Client: What is the starting design, and how does it sit on its target?

The target, a 4-fold beta flower domain-containing protein from Cohnella, or possibly one domain of it: MNDWYFDRFGQAAFVLAEGDRFVSRNGRNLGWLHLGKQVFSLTGQPLGWLDNGVLRDRSGGVVGFMRSAGPYLPSIPGMSGAPGTPSIPGRPAKPGFAGSVSDPGNGGWSNKTIREFFGTDV

The starting minibinder: MEYDSYDEMYENDEEREDFEDFLMKTVSKEIDKEWKKNKEAGFSFEEQEKLNFKYMKKVFKRFKKERQ

Predicted structure:
């Protein structure tokens, strides 16, 4: 049941597990989805915004996207088939979330890698 | 050797991470220009995905040669 998100170069990078938890292709917890749109780090720091299958940083730059998000992207990355579902690690306790995140608008492609965006190992 | 997916290109996770770094730090502007060119040429989404993946395979071969 995990939909793959791809990085700006078209490589499968992470999934959204259990509807609210980002998990890397390598099976590591990355962050949280709050209220269906707000993206927070594992420690509860505000990171970005998810809408229409597109994950944006706070400057509006696209960090990751679902394959169906093509119409919303700055360009169409080179794509290949997604891998099998990654191992889903144990669910950690949710932190207190520090504030909120609002829609940042469209900022093209992010200059942050997945590691840089989530602030943790991938 | 021809690859049908990104995962088939890499010998190991270290090579994947090095290539991702190369993409972001060295060739990202070149790639952005290539992808914009294909979009402006009017190719369908599916055609762009395929053309751009073929381009990425060429970039990977260059990356491998430059590491040797």
């Amino acid at each position: 049941m995990n939909d793959w998100y791809f990085d700006r170069f078209g490589q499968a990078a992470f999934v959204l597990a259990e509807g609210d938890r980002f998990v890397s292709r390598n099976g590591r917890n990355l962050g949280w989805l709050h209220l269906g749109k707000q993206v927070f780090s594992l420690t509860g720091q505000p990171l970005g915004w998810l809408d229409n299958g597109v994950l944006r940083d706070r400057s509006g730059g696209v960090v990751g996207f679902m394959r169906s998000a093509g119409p919303y992207l700055p360009s169409i990355p080179g794509m290949s088939g997604a891998p099998g579902t990654p191992s889903i690690p144990g669910r950690p306790a949710k932190p207190g979330f520090a504030g909120s995140v609002s829609d940042p608008g469209n900022g093209g492609w992010s200059n942050k890698t997945i590691r840089e965006f989530f602030g943790t190992d991938v | 050797m021809e690859y049908d997916s990104y995962d088939e290109m890499y010998e190991n996770d270290e090579e994947r991470e090095d290539f991702e770094d190369f993409l972001m730090k060295t060739v990202s502007k070149e790639i952005d220009k290539e992808w914009k060119k294909n979009k402006e040429a009017g190719f369908s989404f599916e055609e762009q995905e395929k053309l751009n993946f073929k381009y990425m395979k060429k970039v990977f071969k260059r990356f491998k040669k430059e590491r040797q």

Consultant: All structures and binding effects here come from computation, not experiment. The binder lies mainly against target loops. Its first helix surrounds the target's Phe9, its second follows the stretch from Gly70 to Ser80, and Tyr6, in a binder loop, reaches both regions.

Client: What does the replacement Tyr6Arg do?

Consultant: Predicted binding is reduced. Tyrosine hydrogen-bonds to the backbone of the target's Phe9 and Gly78 and rests against Gly10, Gln11 and Gly78. Arginine keeps the Phe9 bond and adds one to Gln11, but loses both glycines. A flat ring probably suits that exposed backbone better than a flexible chain.

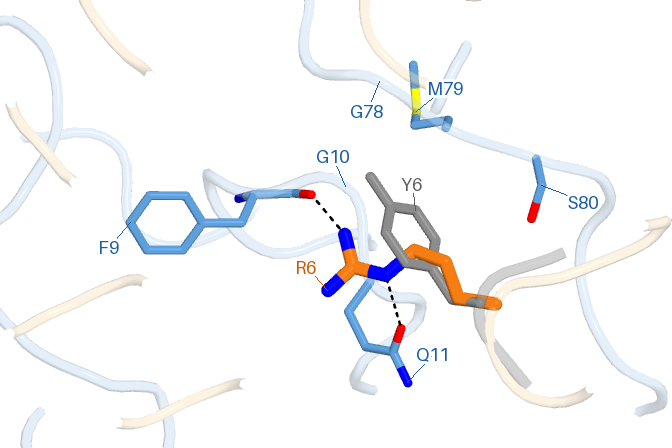
Tyr6Arg near target Phe9, Gln11 and Gly78, with the old side chain gray, the new one orange and target residues blue. Only one of the repeated predictions is pictured each time, with dashes for its possible hydrogen bonds; only those that persist from model to model count as bonds in the text.

Client: What about Ser5Thr, Leu23Arg and Asn52Leu together?

Consultant: Predicted binding is greatly reduced, and the design has no reliable placement. Leu23 normally meets the target's Phe9, where a charge may fit poorly, and leucine cannot reproduce Asn52's side-chain hydrogen bond to the Ile76 backbone. Ser5 only grazes the target. No single replacement can be blamed.

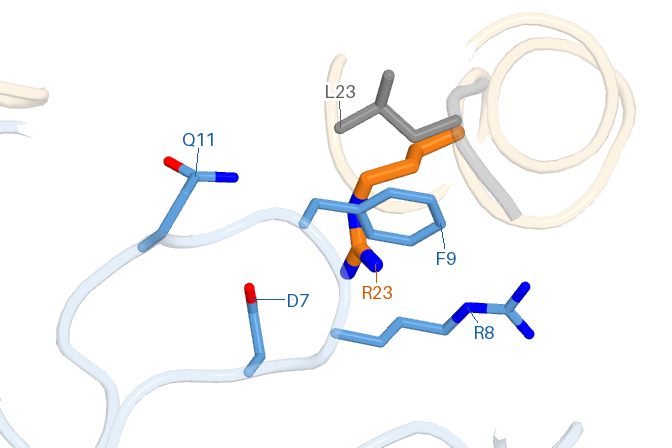
Leu23Arg overlaid on the baseline's pose, near target Arg8, Phe9 and Gln11.

Client: And Tyr6Phe, Met24Glu and Phe45Leu?

Consultant: The set is predicted to be very harmful, leaving the binding position uncertain. Position 6 loses its hydrogen-bonding hydroxyl, position 24 brings a charge beside the target's Phe9, and position 45 offers less surface to Gly70, Pro71 and Ile76. Any could contribute.

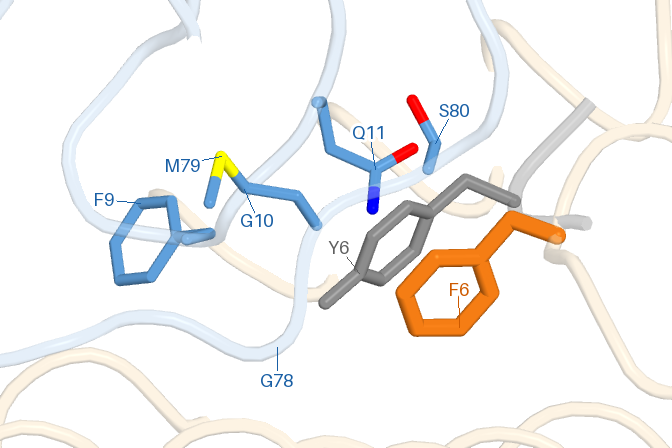
Tyr6Phe beside target Phe9, Gln11 and Gly78.

Client: How do Tyr6Met, Glu20Trp and Leu23Lys fare?

Consultant: Predicted binding falls sharply, with no dependable arrangement. Removing Glu20 might ease repulsion from the target's Asp7, but the design also gives up the tyrosine's ring and hydroxyl and puts a charge by Phe9.

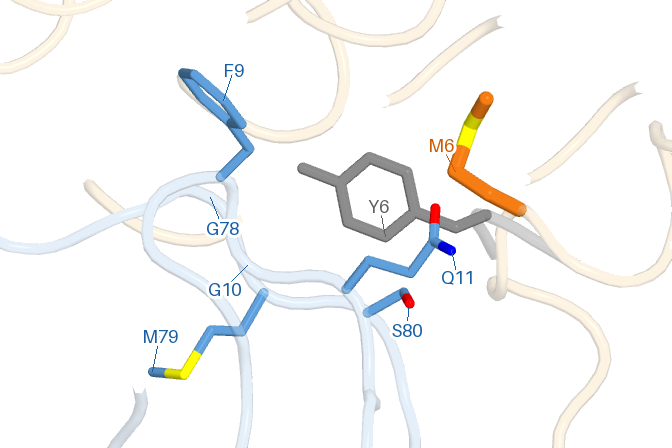
Tyr6Met near target Phe9, Gly10 and Gly78.

Client: What follows from Tyr6Leu, Asp7Tyr and Gln48Trp?

Consultant: A large reduction in predicted binding, and no trustworthy complex. Besides losing Tyr6, the binder loses the Asp7 charge that pairs with the target's Arg25, while tryptophan may crowd Ile76. These effects cannot be separated here.

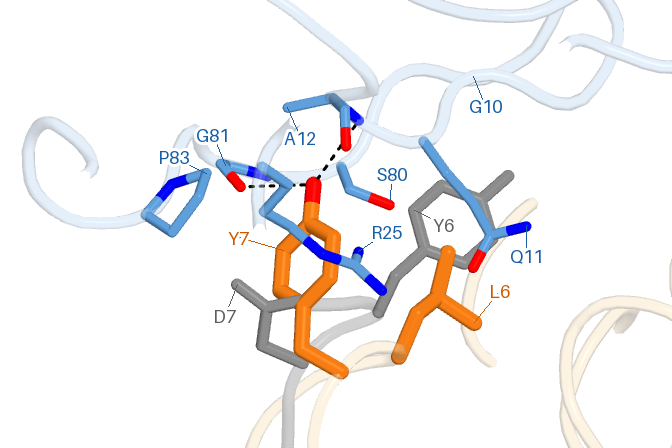
Tyr6Leu and Asp7Tyr near target Gln11, Arg25 and Ser80.

Client: What does Trp35Phe do?

Consultant: Predicted binding is improved, and this design becomes the baseline. Tryptophan touches the target's Arg8, Phe9, Ser75 and Pro77, whereas phenylalanine keeps only Pro77. The contacts don't explain the gain, though the larger ring may be an awkward fit.

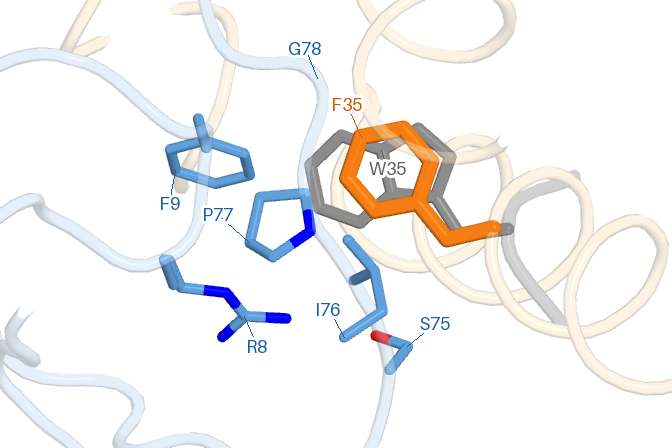
Trp35Phe among target Arg8, Phe9, Ser75 and Pro77.

Client: With Phe35 in place, what about Asp4Ser, Ser5Ala and Met56Phe?

Consultant: They are predicted to be very harmful together, and the binder finds no convincing position. Asp4 and Ser5 only brush the target's Ser80, while Met56 lies against Phe9. A rigid ring might crowd that spot, but the cause is unresolved.

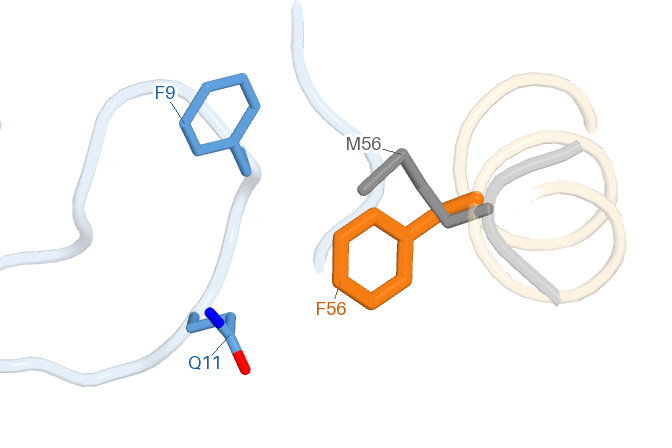
Met56Phe beside target Phe9 and Gln11.

Client: And Asp32Pro, Phe45Thr and Glu49Val?

Consultant: Predicted binding is much reduced. The salt bridges from Asp32 to the target's Arg8 and from Glu49 to Arg67 disappear. Threonine keeps Ile76 but loses Gly70 and Pro71, and valine still touches Met79 without the backbone hydrogen bond. Proline may also distort the first helix.

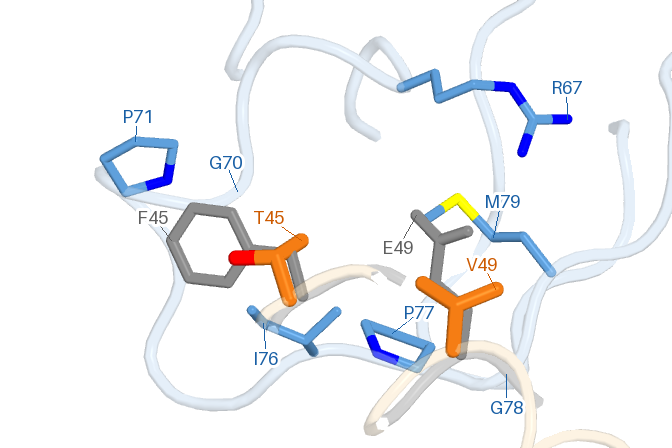
Glu49Val and Phe45Thr near target Arg67, Pro71, Ile76 and Met79.

Client: How does Leu23Ile do alone?

Consultant: It is predicted to be very harmful. Both side chains touch the target's Phe9, and the only loss is elsewhere, between binder Phe53 and target Met79. That hardly explains so large an effect. Isoleucine branches closer to the backbone, which may disturb the fit.

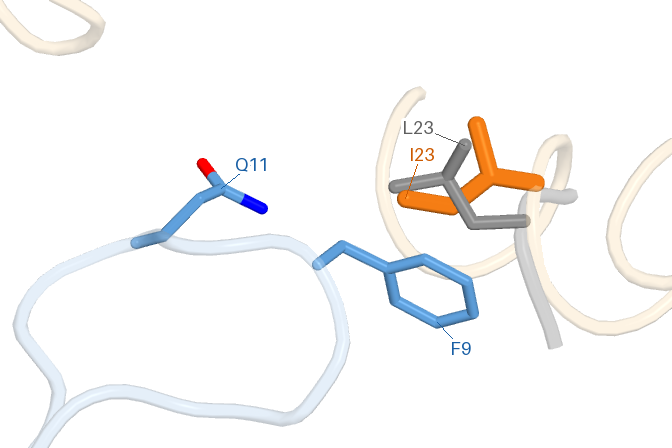
Leu23Ile next to target Phe9 and Gln11.

Client: What about Met24Asn, Phe35Arg and Phe45Ile?

Consultant: Predicted binding is improved, and all of them carry into the new baseline. Arg35 keeps the target's Pro77 and adds hydrogen bonds to Ser75 and the Arg8 backbone. Asn24 retains only Phe9 from methionine's wider reach, and Ile45 holds Pro71 and Ile76 but not Gly70. Binder Lys39 loses its bond to the Pro74 backbone. The new polar contacts may help, but the credit belongs to the set.

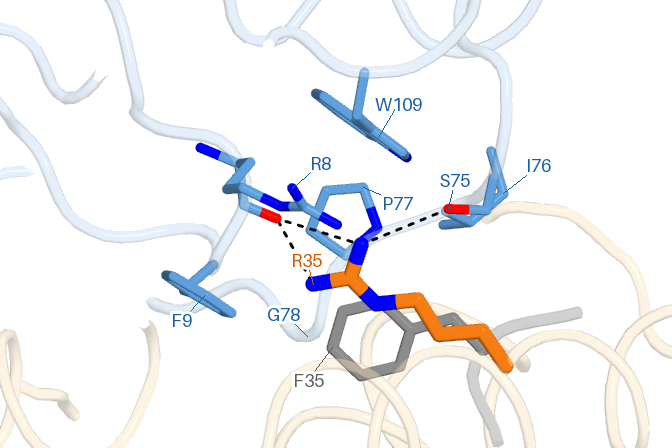
Phe35Arg near target Arg8, Ser75 and Pro77.

Client: From there, what does Arg35Gln do?

Consultant: Predicted binding is essentially unchanged, so Arg35 stays. Glutamine keeps the hydrogen bond to the target's Ser75, loses Arg8 and Pro77, and touches Ile76, while binder Lys39 regains its Pro74 bond. A positive charge appears unnecessary here.

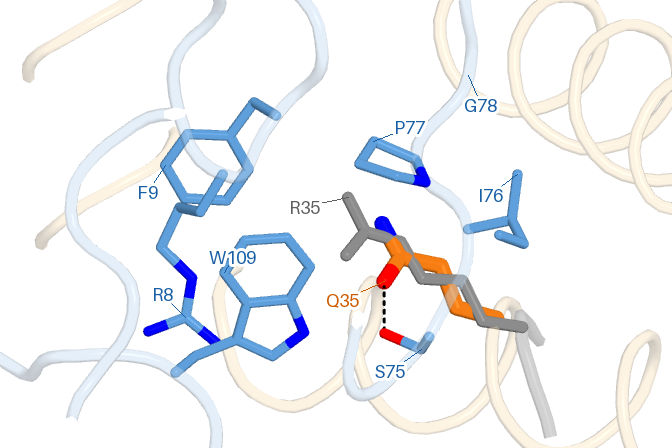
Arg35Gln near target Arg8, Ser75 and Ile76.

Client: And Tyr10His, Arg16Thr and Leu23Ile?

Consultant: This design shows a steep reduction in predicted binding. Histidine preserves the hydrogen bond to the target's Gln11. Threonine removes a like charge near Arg25, but also the contact with it. Ile23 still meets Phe9, while binder Ile45 loses Pro71. Leu23Ile, predicted to be harmful alone in an earlier baseline, is a plausible cause.

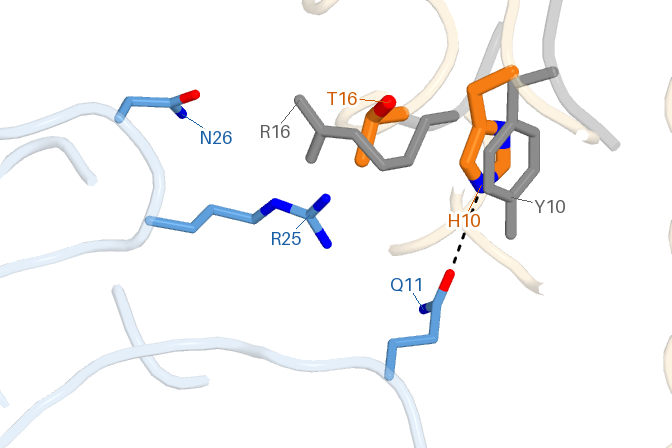
Arg16Thr and Tyr10His near target Gln11, Arg25 and Asn26.

Client: What happens with Phe53Lys?

Consultant: The replacement is predicted to be harmful. Lysine keeps the target's Gly78 and Met79, even hydrogen-bonding to the Met79 backbone, but loses Ser80. Binder Tyr6 also loses its bond to Phe9, and Arg35 its bond to Ser75. The phenyl ring may help seat the surrounding interface.

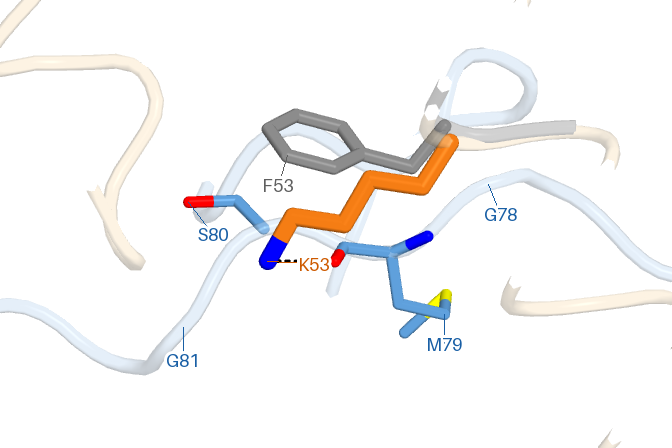
Phe53Lys along target Gly78, Met79 and Ser80.

Client: How about Asp7His, Tyr10Phe and Gln48Asn?

Consultant: Predicted binding is greatly reduced, with no credible placement. The design removes the acid facing the target's Arg25, drops the hydroxyl that can bond to Gln11, and shortens the side chain against Ile76. Which matters most is unclear.

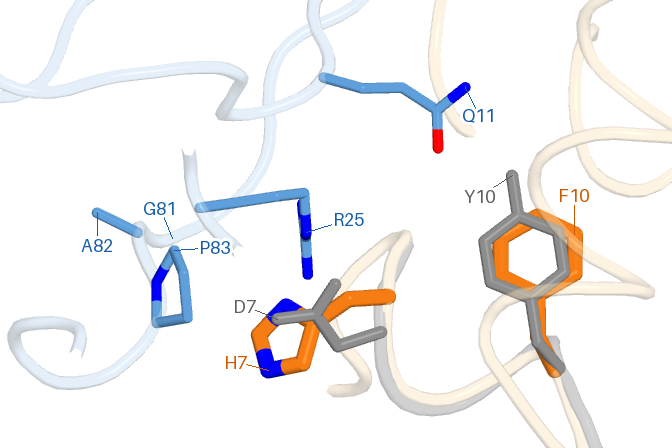
Asp7His and Tyr10Phe overlaid on the baseline's pose, near target Gln11 and Arg25.

Client: And Glu49His?

Consultant: It reduces predicted binding. Histidine keeps the contacts with the target's Ile76 and Met79 and adds a hydrogen bond to the Pro77 backbone, but gives up the Arg67 salt bridge. The charge pair seems worth more than the new bond.

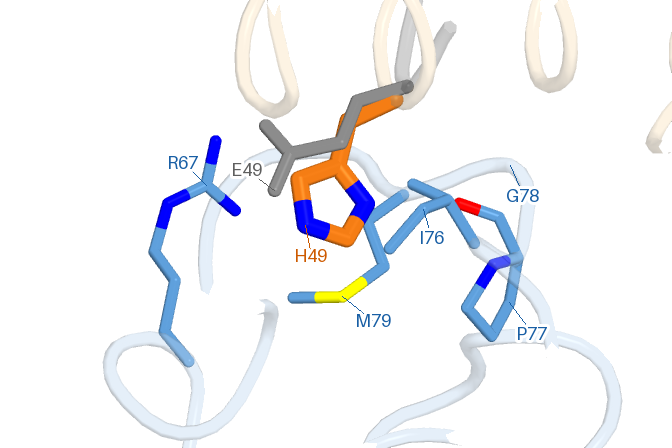
Glu49His near target Arg67, Pro77 and Met79.

Client: What does Tyr6Leu do by itself?

Consultant: It is predicted to be very harmful. Of tyrosine's contacts, leucine keeps only the target's Gln11. Binder Glu49 also loses its Arg67 salt bridge and Met79 backbone bond, and new contacts with Gly81 fail to compensate. Hydrophobicity alone apparently cannot replace a ring carrying a hydroxyl.

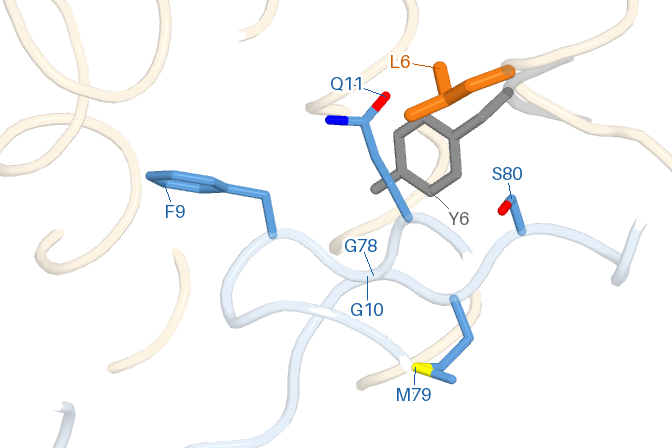
Tyr6Leu near target Phe9, Gln11 and Gly78.

Client: Which design is best overall?

Consultant: The one carrying Met24Asn, Trp35Arg and Phe45Ile relative to the start. Its predicted binding is greatly improved, and its interface is modelled with confidence.

Its sequence: MEYDSYDEMYENDEEREDFEDFLNKTVSKEIDKERKKNKEAGFSIEEQEKLNFKYMKKVFKRFKKERQ

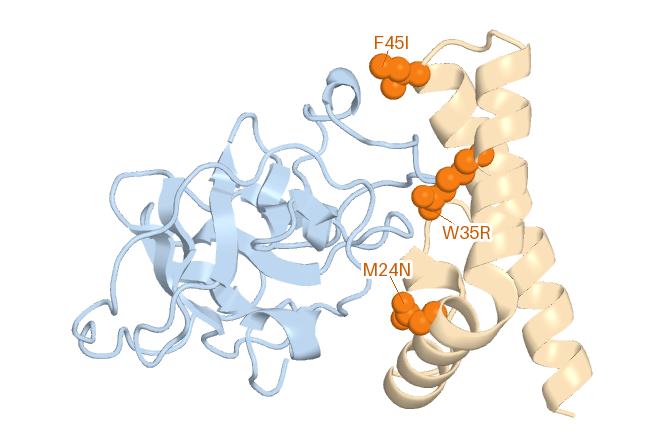
The final complex, with the target pale blue, the binder pale orange and side chains that differ from the start as orange spheres.

Client: So what does this target want from a binder?

Consultant: The predictions favor tyrosine at binder position 6, bridging the target's Phe9 and Gly78 backbones. They favor Leu23 against Phe9, a ring at 53 along Gly78 to Ser80, and an acid at 49 facing Arg67. Position 35 accepts arginine or glutamine bonding to Ser75, and the best design has isoleucine at 45 against Pro71 and Ile76, with asparagine at 24 by Phe9. Binder Asp7, Asp32 and Asn52 look worth keeping for their polar contacts, though none is changed alone.

The predictions argue against arginine or leucine at 6, isoleucine at 23, histidine at 49 and lysine at 53, and they prefer phenylalanine to tryptophan at 35. An added hydrogen bond does not seem to repay the loss of a well-seated ring or a salt bridge.